# A nanobody against a DUF1036 domain-containing protein

The target, a DUF1036 domain-containing protein from Hyphomicrobiales: MTKRFAPTVIVSFWLCATTAAEADFRMCNNTSNRVSVALAYTDGRGWLSEGWWNLRASDCETLLRGPLAAQYYYIYAMDERGGEWKGKAFMCTRDREFRIDGREDCFARGFDRTGFFEIDTGRDAKNWTVQLTDPTSTTAR

The starting nanobody: QVQLQESGGGLVQAGGSLRLSCAASGSISGFSVITWYRQAPGKQREWVATMWNDGVTSYASSVEGRFTLSRDNAKNTVYLQMNSLKPEDTAVYYCNLWRSARQYWGQGTQVTVSS

Predicted complex (target, then binder):
């Protein structure tokens, strides 16, 4: 028997391959201001909205771990100087940390109705990073 | 529905101090972002200071070191302590609450700093 077994490769494989959660939906705050972010999407059975992530200037945050659950994601954000990132996709939100099922009857359920902007990740994306640079509206200059 | 009322403005000599109050008609405990703006005659409204829901504060460079935010959750009130006031600080000061992407404004309080 002239061959040596080197099973150490199996250990390396274990460290590299073990269920590393993909950092699949990330937000980077590419502004000079602190930002607060809400996220919404549908998993095919219902809508979900969730907030708030607070991002320091120049910081990134993973909003969702694992494979992308949807092609379309929806973001609302506000900064410390009255800037907003918003759009026309209305979701339920509230004034503290939340996880809200459904997007109907927000006011009747004691929530707010907030306009989110759409992110199209495409069908084949395994991860996505959103860069916030300029707000869509601002209260002050 | 939240209503905001500013108070504490007035006339003060340069180098003096004032404390502005922003009292809310409903709870501000939990999650609220409170922002102060000011507007001088003939100028655009400018950002002054922000207090985030986790207690982080931020200041415009023109007021940093002279102005200090604080809050009293039991009174649903935020304070802006203004020290070493300058004539350039003369403006109407507005309190603004960000509540789940809605903005609520006070009516403003006049601050006049004489030289």
């Amino acid at each position: 028997m002239t061959k040596r077994f080197a099973p150490t490769v199996i250990v390396s494989f274990w460290l590299c391959a073990t269920t590393a959660a993909e950092a699949d939906f990330r937000m980077c705050n590419n502004t000079s201001n602190r930002v607060s972010v809400a996220l919404a999407y549908t998993d095919g059975r219902g809508w979900l909205s969730e907030g708030w992530w607070n991002l320091r200037a120049s910081d990134c945050e993973t909003l969702l771990r694992g494979p992308l659950a949807a092609q379309y994601y929806y973001i609302y954000a506000m900064d410390e100087r009255g800037g907003e990132w918003k759009g026309k996709a209305f979701m339920c939100t509230r004034d503290r940390e939340f996880r809200i099922d459904g997007r109907e009857d927000c006011f009747a359920r004691g929530f707010d109705r907030t306009g989110f902007f759409e992110i199209d990740t495409g069908r084949d994306a395994k991860n996505w990073t959103v860069q916030l640079t300029d707000p869509t509206s601002t209260t002050a200059r | 529905q939240v209503q905001l009322q500013e108070s504490g403005g007035g006339l003060v000599q340069a180098g003096g101090s004032l404390r502005l109050s922003c009292a809310a008609s409903g709870s501000i405990s939990g999650f609220s972002v409170i922002t102060w703006y000011r507007q001088a005659p003939g100028k655009q409204r400018e950002w002054v200071a922000t207090m985030w829901n986790d207690g982080v504060t931020s200041y415009a460079s023109s007021v940093e070191g002279r102005f200090t935010l604080s809050r009293d959750n039991a009174k649903n009130t935020v304070y802006l302590q203004m020290n070493s006031l300058k004539p350039e600080d003369t403006a109407v000061y507005y309190c603004n609450l960000w509540r789940s992407a809605r903005q609520y404004w006070g009516q403003g309080t006049q601050v006049t700093v004489s030289s």

The site combined strand residues, including S36, Y76, M78 and D112, with charged loop residues such as R34, E80 and D95. The binder's CDR2 faced R34 and E80, its CDR3 reached from M78 to D95 and D112, and its framework met R81 and the target's tail around T139.

All structures and binding outcomes here were computed predictions, not measurements. Residues are numbered sequentially along each chain, not by an antibody scheme. Each round altered the reference, the best design up to that point.

## Round 1: W52→Q and W98→S

The variant carrying W52→Q in CDR2 and W98→S in CDR3 was predicted to bind far more weakly than the reference. The binder's W52 had rested against target R34, V35, S36, D79 and E80, and W98 against M78, G82 and E84. No reliable pose emerged, possibly because small polar side chains could not cover the same surfaces.

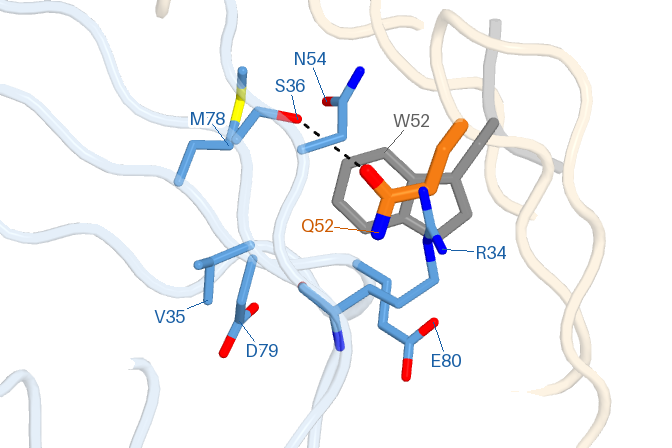
W52→Q, old side chain in gray and new in orange, with target residues including R34, S36 and E80 in blue. Throughout, dashed lines are the polar contacts of just the one model drawn; the text follows the consensus of the predictions, so the two can differ.

## Round 2: W52→E

Modelling placed W52→E alone far below the reference, with no dependable pose. Glutamate removed the broad ring and probably brought a negative charge near target D79 and E80.

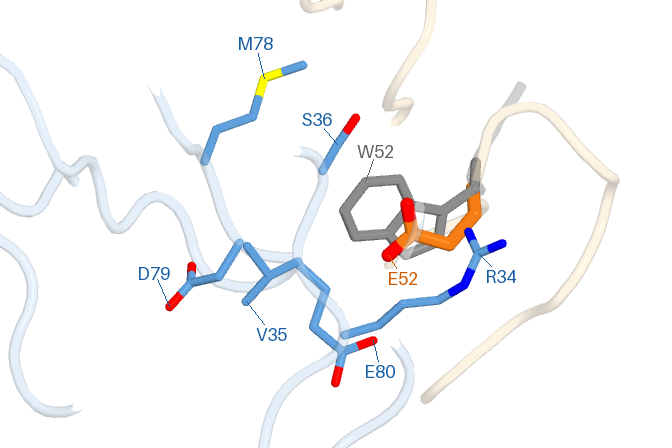
W52→E overlaid on the earlier pose, with target R34, S36, D79 and E80.

## Round 3: D54→A and S58→P

The computed consequence of D54→A and S58→P, both in CDR2, was greatly weakened binding. D54 had formed a salt bridge with target R34, and S58 a hydrogen bond with E80. Neither new side chain could do the same, and proline also restricts the backbone. The pose became uncertain, and the two effects could not be separated.

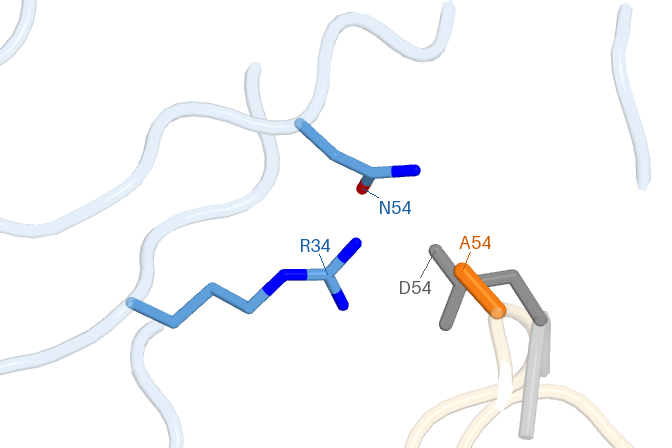
D54→A overlaid on the earlier pose, with target R34 and N54.

## Round 4: W98→E

Introducing W98→E sharply lowered predicted affinity and left the complex unresolved. The likely cost was trading a ring suited to target M78 and G82 for a carboxylate near E84.

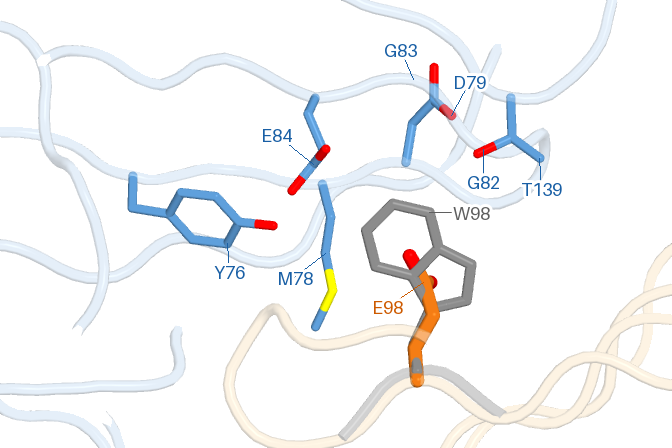
W98→E overlaid on the earlier pose, with target M78, G82 and E84.

## Round 5: V56→W and S100→D

In the model, V56→W in CDR2 with S100→D in CDR3 left the binder much worse at binding. V56 had touched target R34, while S100 had hydrogen-bonded to T93 and D112 beside R94 and D95. No convincing pose remained. Aspartate may have been repelled by those acids, although tryptophan's bulk could also have mattered.

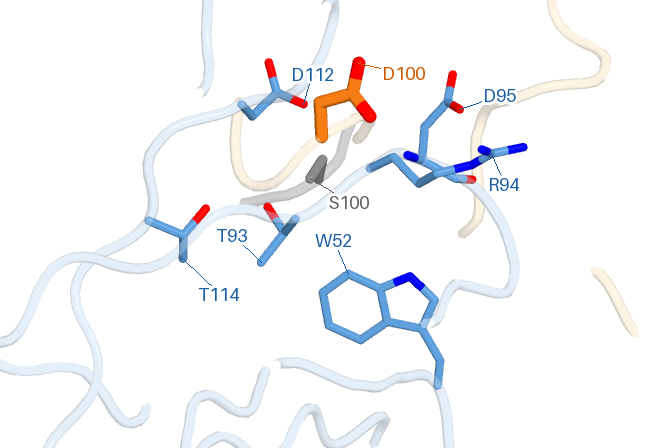
S100→D overlaid on the earlier pose, with target T93, D95 and D112.

## Round 6: T50→N and W52→Y

Together, the CDR2 replacements T50→N and W52→Y seemed highly unfavorable to predicted binding. T50 had hydrogen-bonded to the backbone of target E80, a residue the binder's W52 also touched. Keeping a polar group and an aromatic ring did not preserve a credible pose, which suggested that exact shape mattered at one or both positions.

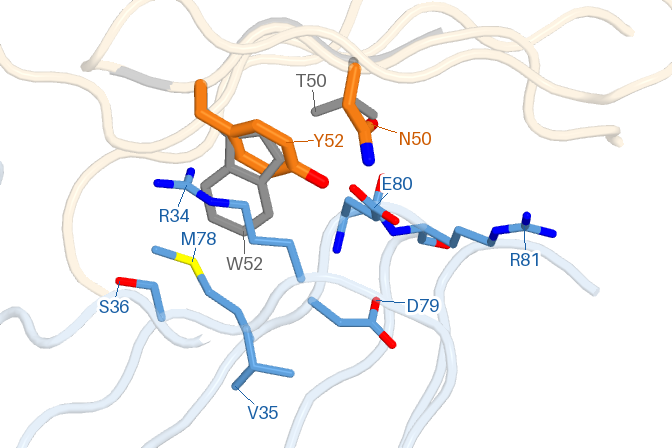
T50→N and W52→Y overlaid on the earlier pose, with target R34, S36 and E80.

## Round 7: T35→S and S58→T

The variant with T35→S in CDR1 and S58→T was expected to bind much more weakly than the reference. The binder's T35 had only grazed target E80, to which S58 was hydrogen-bonded. Both replacements kept a hydroxyl, yet the pose became unreliable; the contacts did not explain why.

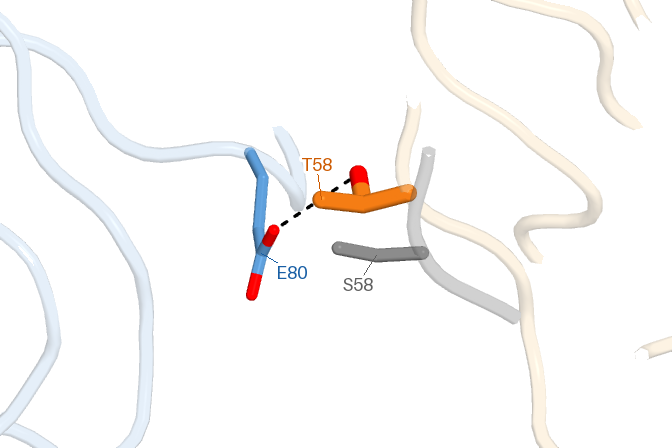
S58→T with target E80.

## Round 8: D54→L and S100→N

Computation put D54→L with S100→N far below the reference, without a settled pose. Leucine could not form the salt bridge to target R34, and asparagine may have been too large for serine's place at T93 and D112. Either could have been responsible.

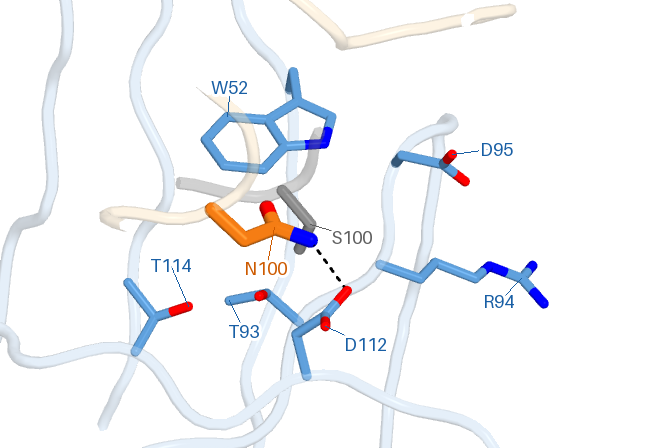
S100→N with target T93, R94, D95 and D112.

## Round 9: A101→G

The predicted consequence of A101→G in CDR3 was severely weakened binding. Alanine's methyl group had sat against target Y76 and T114. Glycine removed it and may have loosened the loop, plausibly explaining why no trustworthy pose was found.

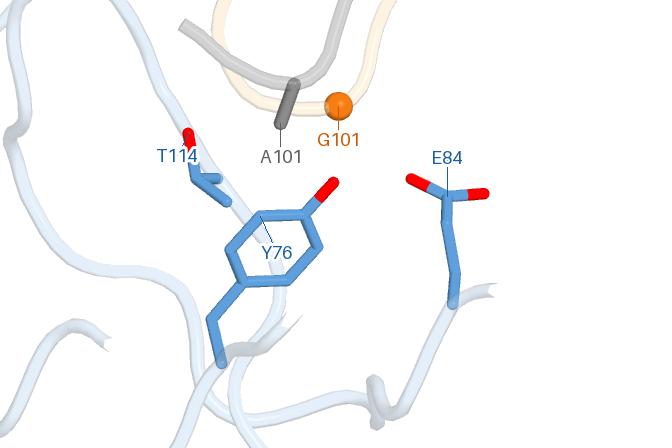
A101→G with target Y76, E84 and T114.

## Round 10: S58→V

Introducing S58→V raised predicted affinity, and the variant became the reference. Valine exchanged serine's hydrogen bond to target E80 for nonpolar contact with the same residue. The binder's W52 gained a hydrogen bond to E80, and its R102 met target D112. E80 thus kept a polar partner while apparently gaining a snugger neighbor.

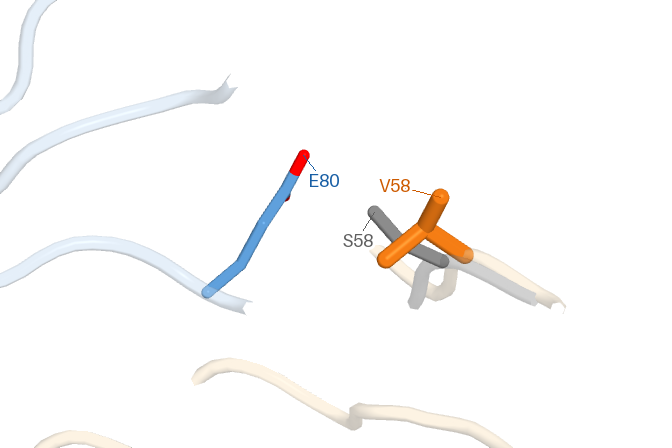
S58→V with target E80.

## Round 11: T50→P and S100→R

In the model, T50→P with S100→R left the binder far poorer at binding, with no clear pose. Both hydroxyls were lost: T50 had bonded to the backbone of target E80, and S100 to T93, D112 and the R94 backbone. Arginine's charge might have suited the nearby acids, but its length, or proline's rigidity, may have prevented a fit.

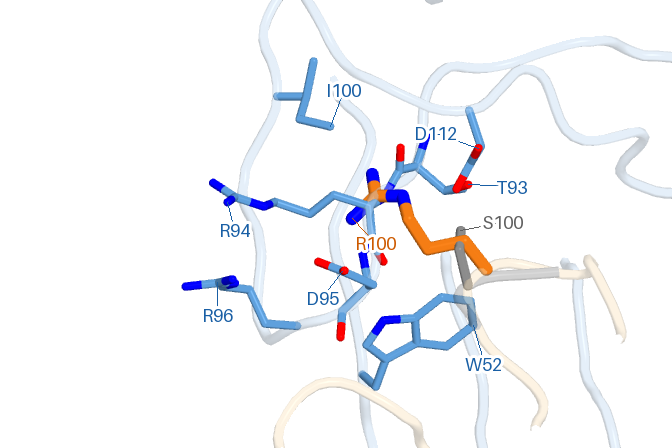
S100→R overlaid on the earlier pose, with target T93, R94, D95 and D112.

## Round 12: V56→D and V58→S

The pair V56→D and V58→S appeared strongly unfavorable to computed binding. V56 had only brushed target R34, while V58 had leaned on E80. Restoring serine undid the previous gain, but the contacts did not explain why the pose became doubtful altogether.

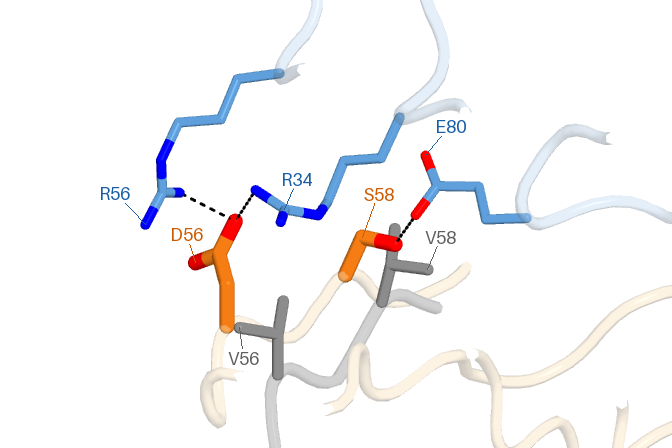
V56→D and V58→S with target R34, R56 and E80.

## Round 13: G30→E and V56→Q

The variant with G30→E in CDR1 and V56→Q was predicted to bind more weakly than the reference. Q56 gained a hydrogen bond to target R34, whereas E30 made no lasting contact where glycine had skimmed D95. Repulsion from D95 or the loss of glycine's flexibility may have outweighed the new bond.

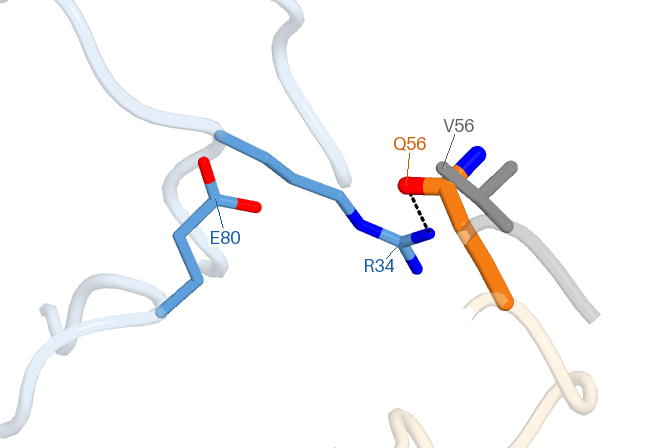
V56→Q with target R34 and E80.

## Round 14: S32→M and V56→D

Modelling placed S32→M in CDR1 with V56→D above the reference, and both were carried forward. Serine had scarcely reached target M78; the longer methionine lay against the target's W52, M78 and D95. D56 formed a salt bridge with R34, and binder V33 met M78. The contact of R102 with target D112 and the bond from S100 to the R94 backbone were lost.

Nonpolar coverage and charge pairing could both have helped. Aspartate at 56, part of the round 12 variant, was evidently acceptable alongside M32 and V58.

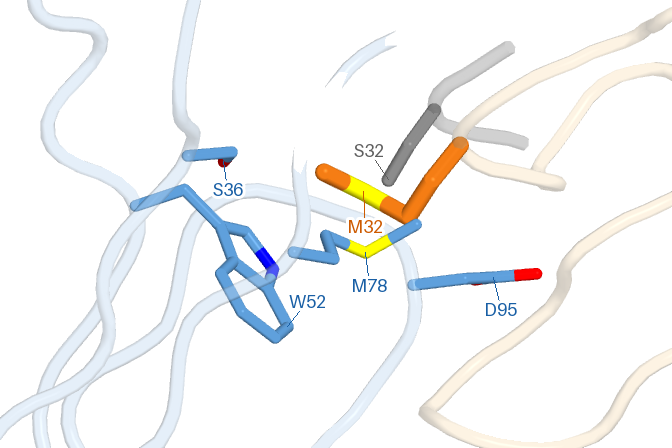
S32→M with target S36, W52, M78 and D95.

## Round 15: G30→L

The computed consequence of G30→L was essentially unchanged binding, so the reference kept glycine. Both residues made only glancing contact with target D95 and R96, suggesting that this position lay at the rim of the interface.

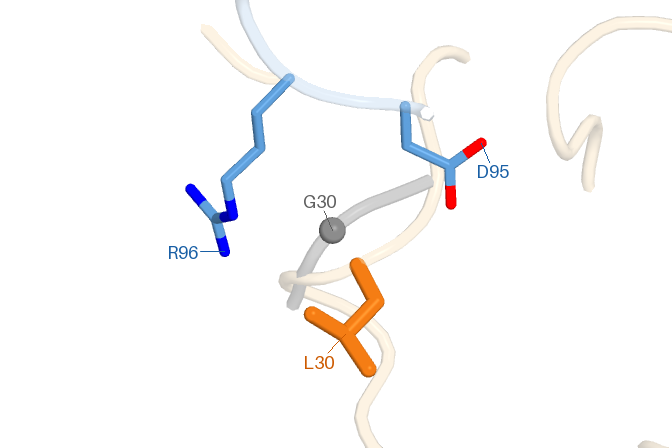
G30→L with target D95 and R96.

## Round 16: V33→F and N53→D

Introducing V33→F in CDR1 and N53→D in CDR2 raised predicted affinity, and this variant became the reference. Phenylalanine extended valine's contact with target M78 to D79 and E80, while D53 lost asparagine's faint contact with D95. Binder Y37 gained a hydrogen bond to the R81 backbone, R102 returned to D112, and binder W52 no longer touched D79. The larger ring offered the readier explanation, but neither replacement was tested alone.

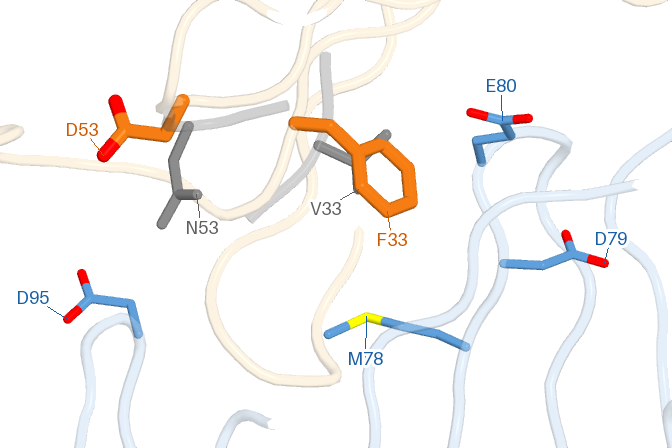
V33→F and N53→D with target M78, D79, E80 and D95.

## Round 17: D56→N and Q103→D

In the model, D56→N with Q103→D in CDR3 left the binder much worse at binding. D56 had formed salt bridges with target R34 and R56; neutral asparagine only grazed R34. D103 lost glutamine's hydrogen bond to T139.

The pose shifted, bringing binder F31 against target D95 and R96, and W98 against the target's W52. Binder M32, Y37 and W52 lost their respective links to M78, R81 and S36. Removing polar anchors on two loops probably allowed the movement.

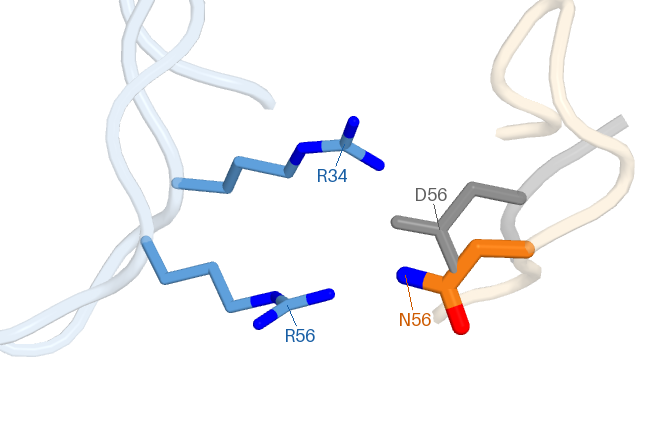
D56→N with target R34 and R56.

## The final design

The best design came from round 16 and carried S32→M, V33→F, N53→D, V56→D and S58→V. It had a confidently modelled interface and was predicted to bind far better than the starting nanobody.

Its sequence: QVQLQESGGGLVQAGGSLRLSCAASGSISGFMFITWYRQAPGKQREWVATMWDDGDTVYASSVEGRFTLSRDNAKNTVYLQMNSLKPEDTAVYYCNLWRSARQYWGQGTQVTVSS

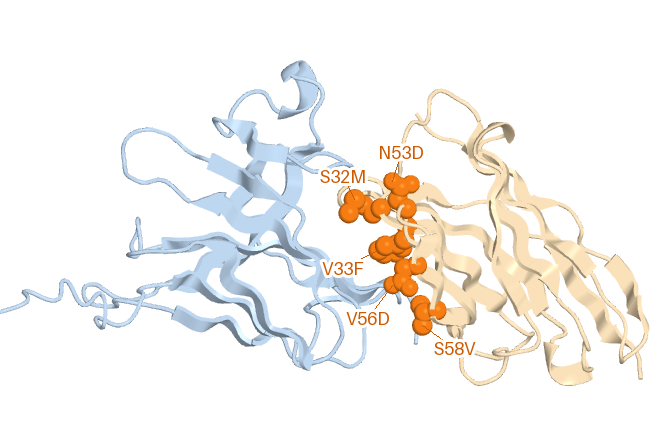
The final complex, target in pale blue and binder in pale orange, with side chains that differ from the start as orange spheres.

## What the target wants from a binder

The predictions favored large nonpolar side chains around target M78, supplied by binder M32, F33 and W98, and tryptophan at binder position 52 across R34, S36 and E80. T50 and V58 surrounded E80 further, while A101 set a methyl against Y76 and T114.

They also favored complementary charges: binder D54 and D56 facing target R34, with D56 also reaching R56, and binder R99 and R102 facing D95 and D112. Hydrogen bonds ran from binder S100 to T93 and D112, Q103 to T139, and framework Y37 and Q44 to the R81 backbone and R141.

The clearest things to avoid were glutamate in place of either contact tryptophan, 52 or 98, and glycine at 101. Replacing T50, D54 or S100, or neutralizing D56, was also disfavored, though only ever tested alongside another replacement.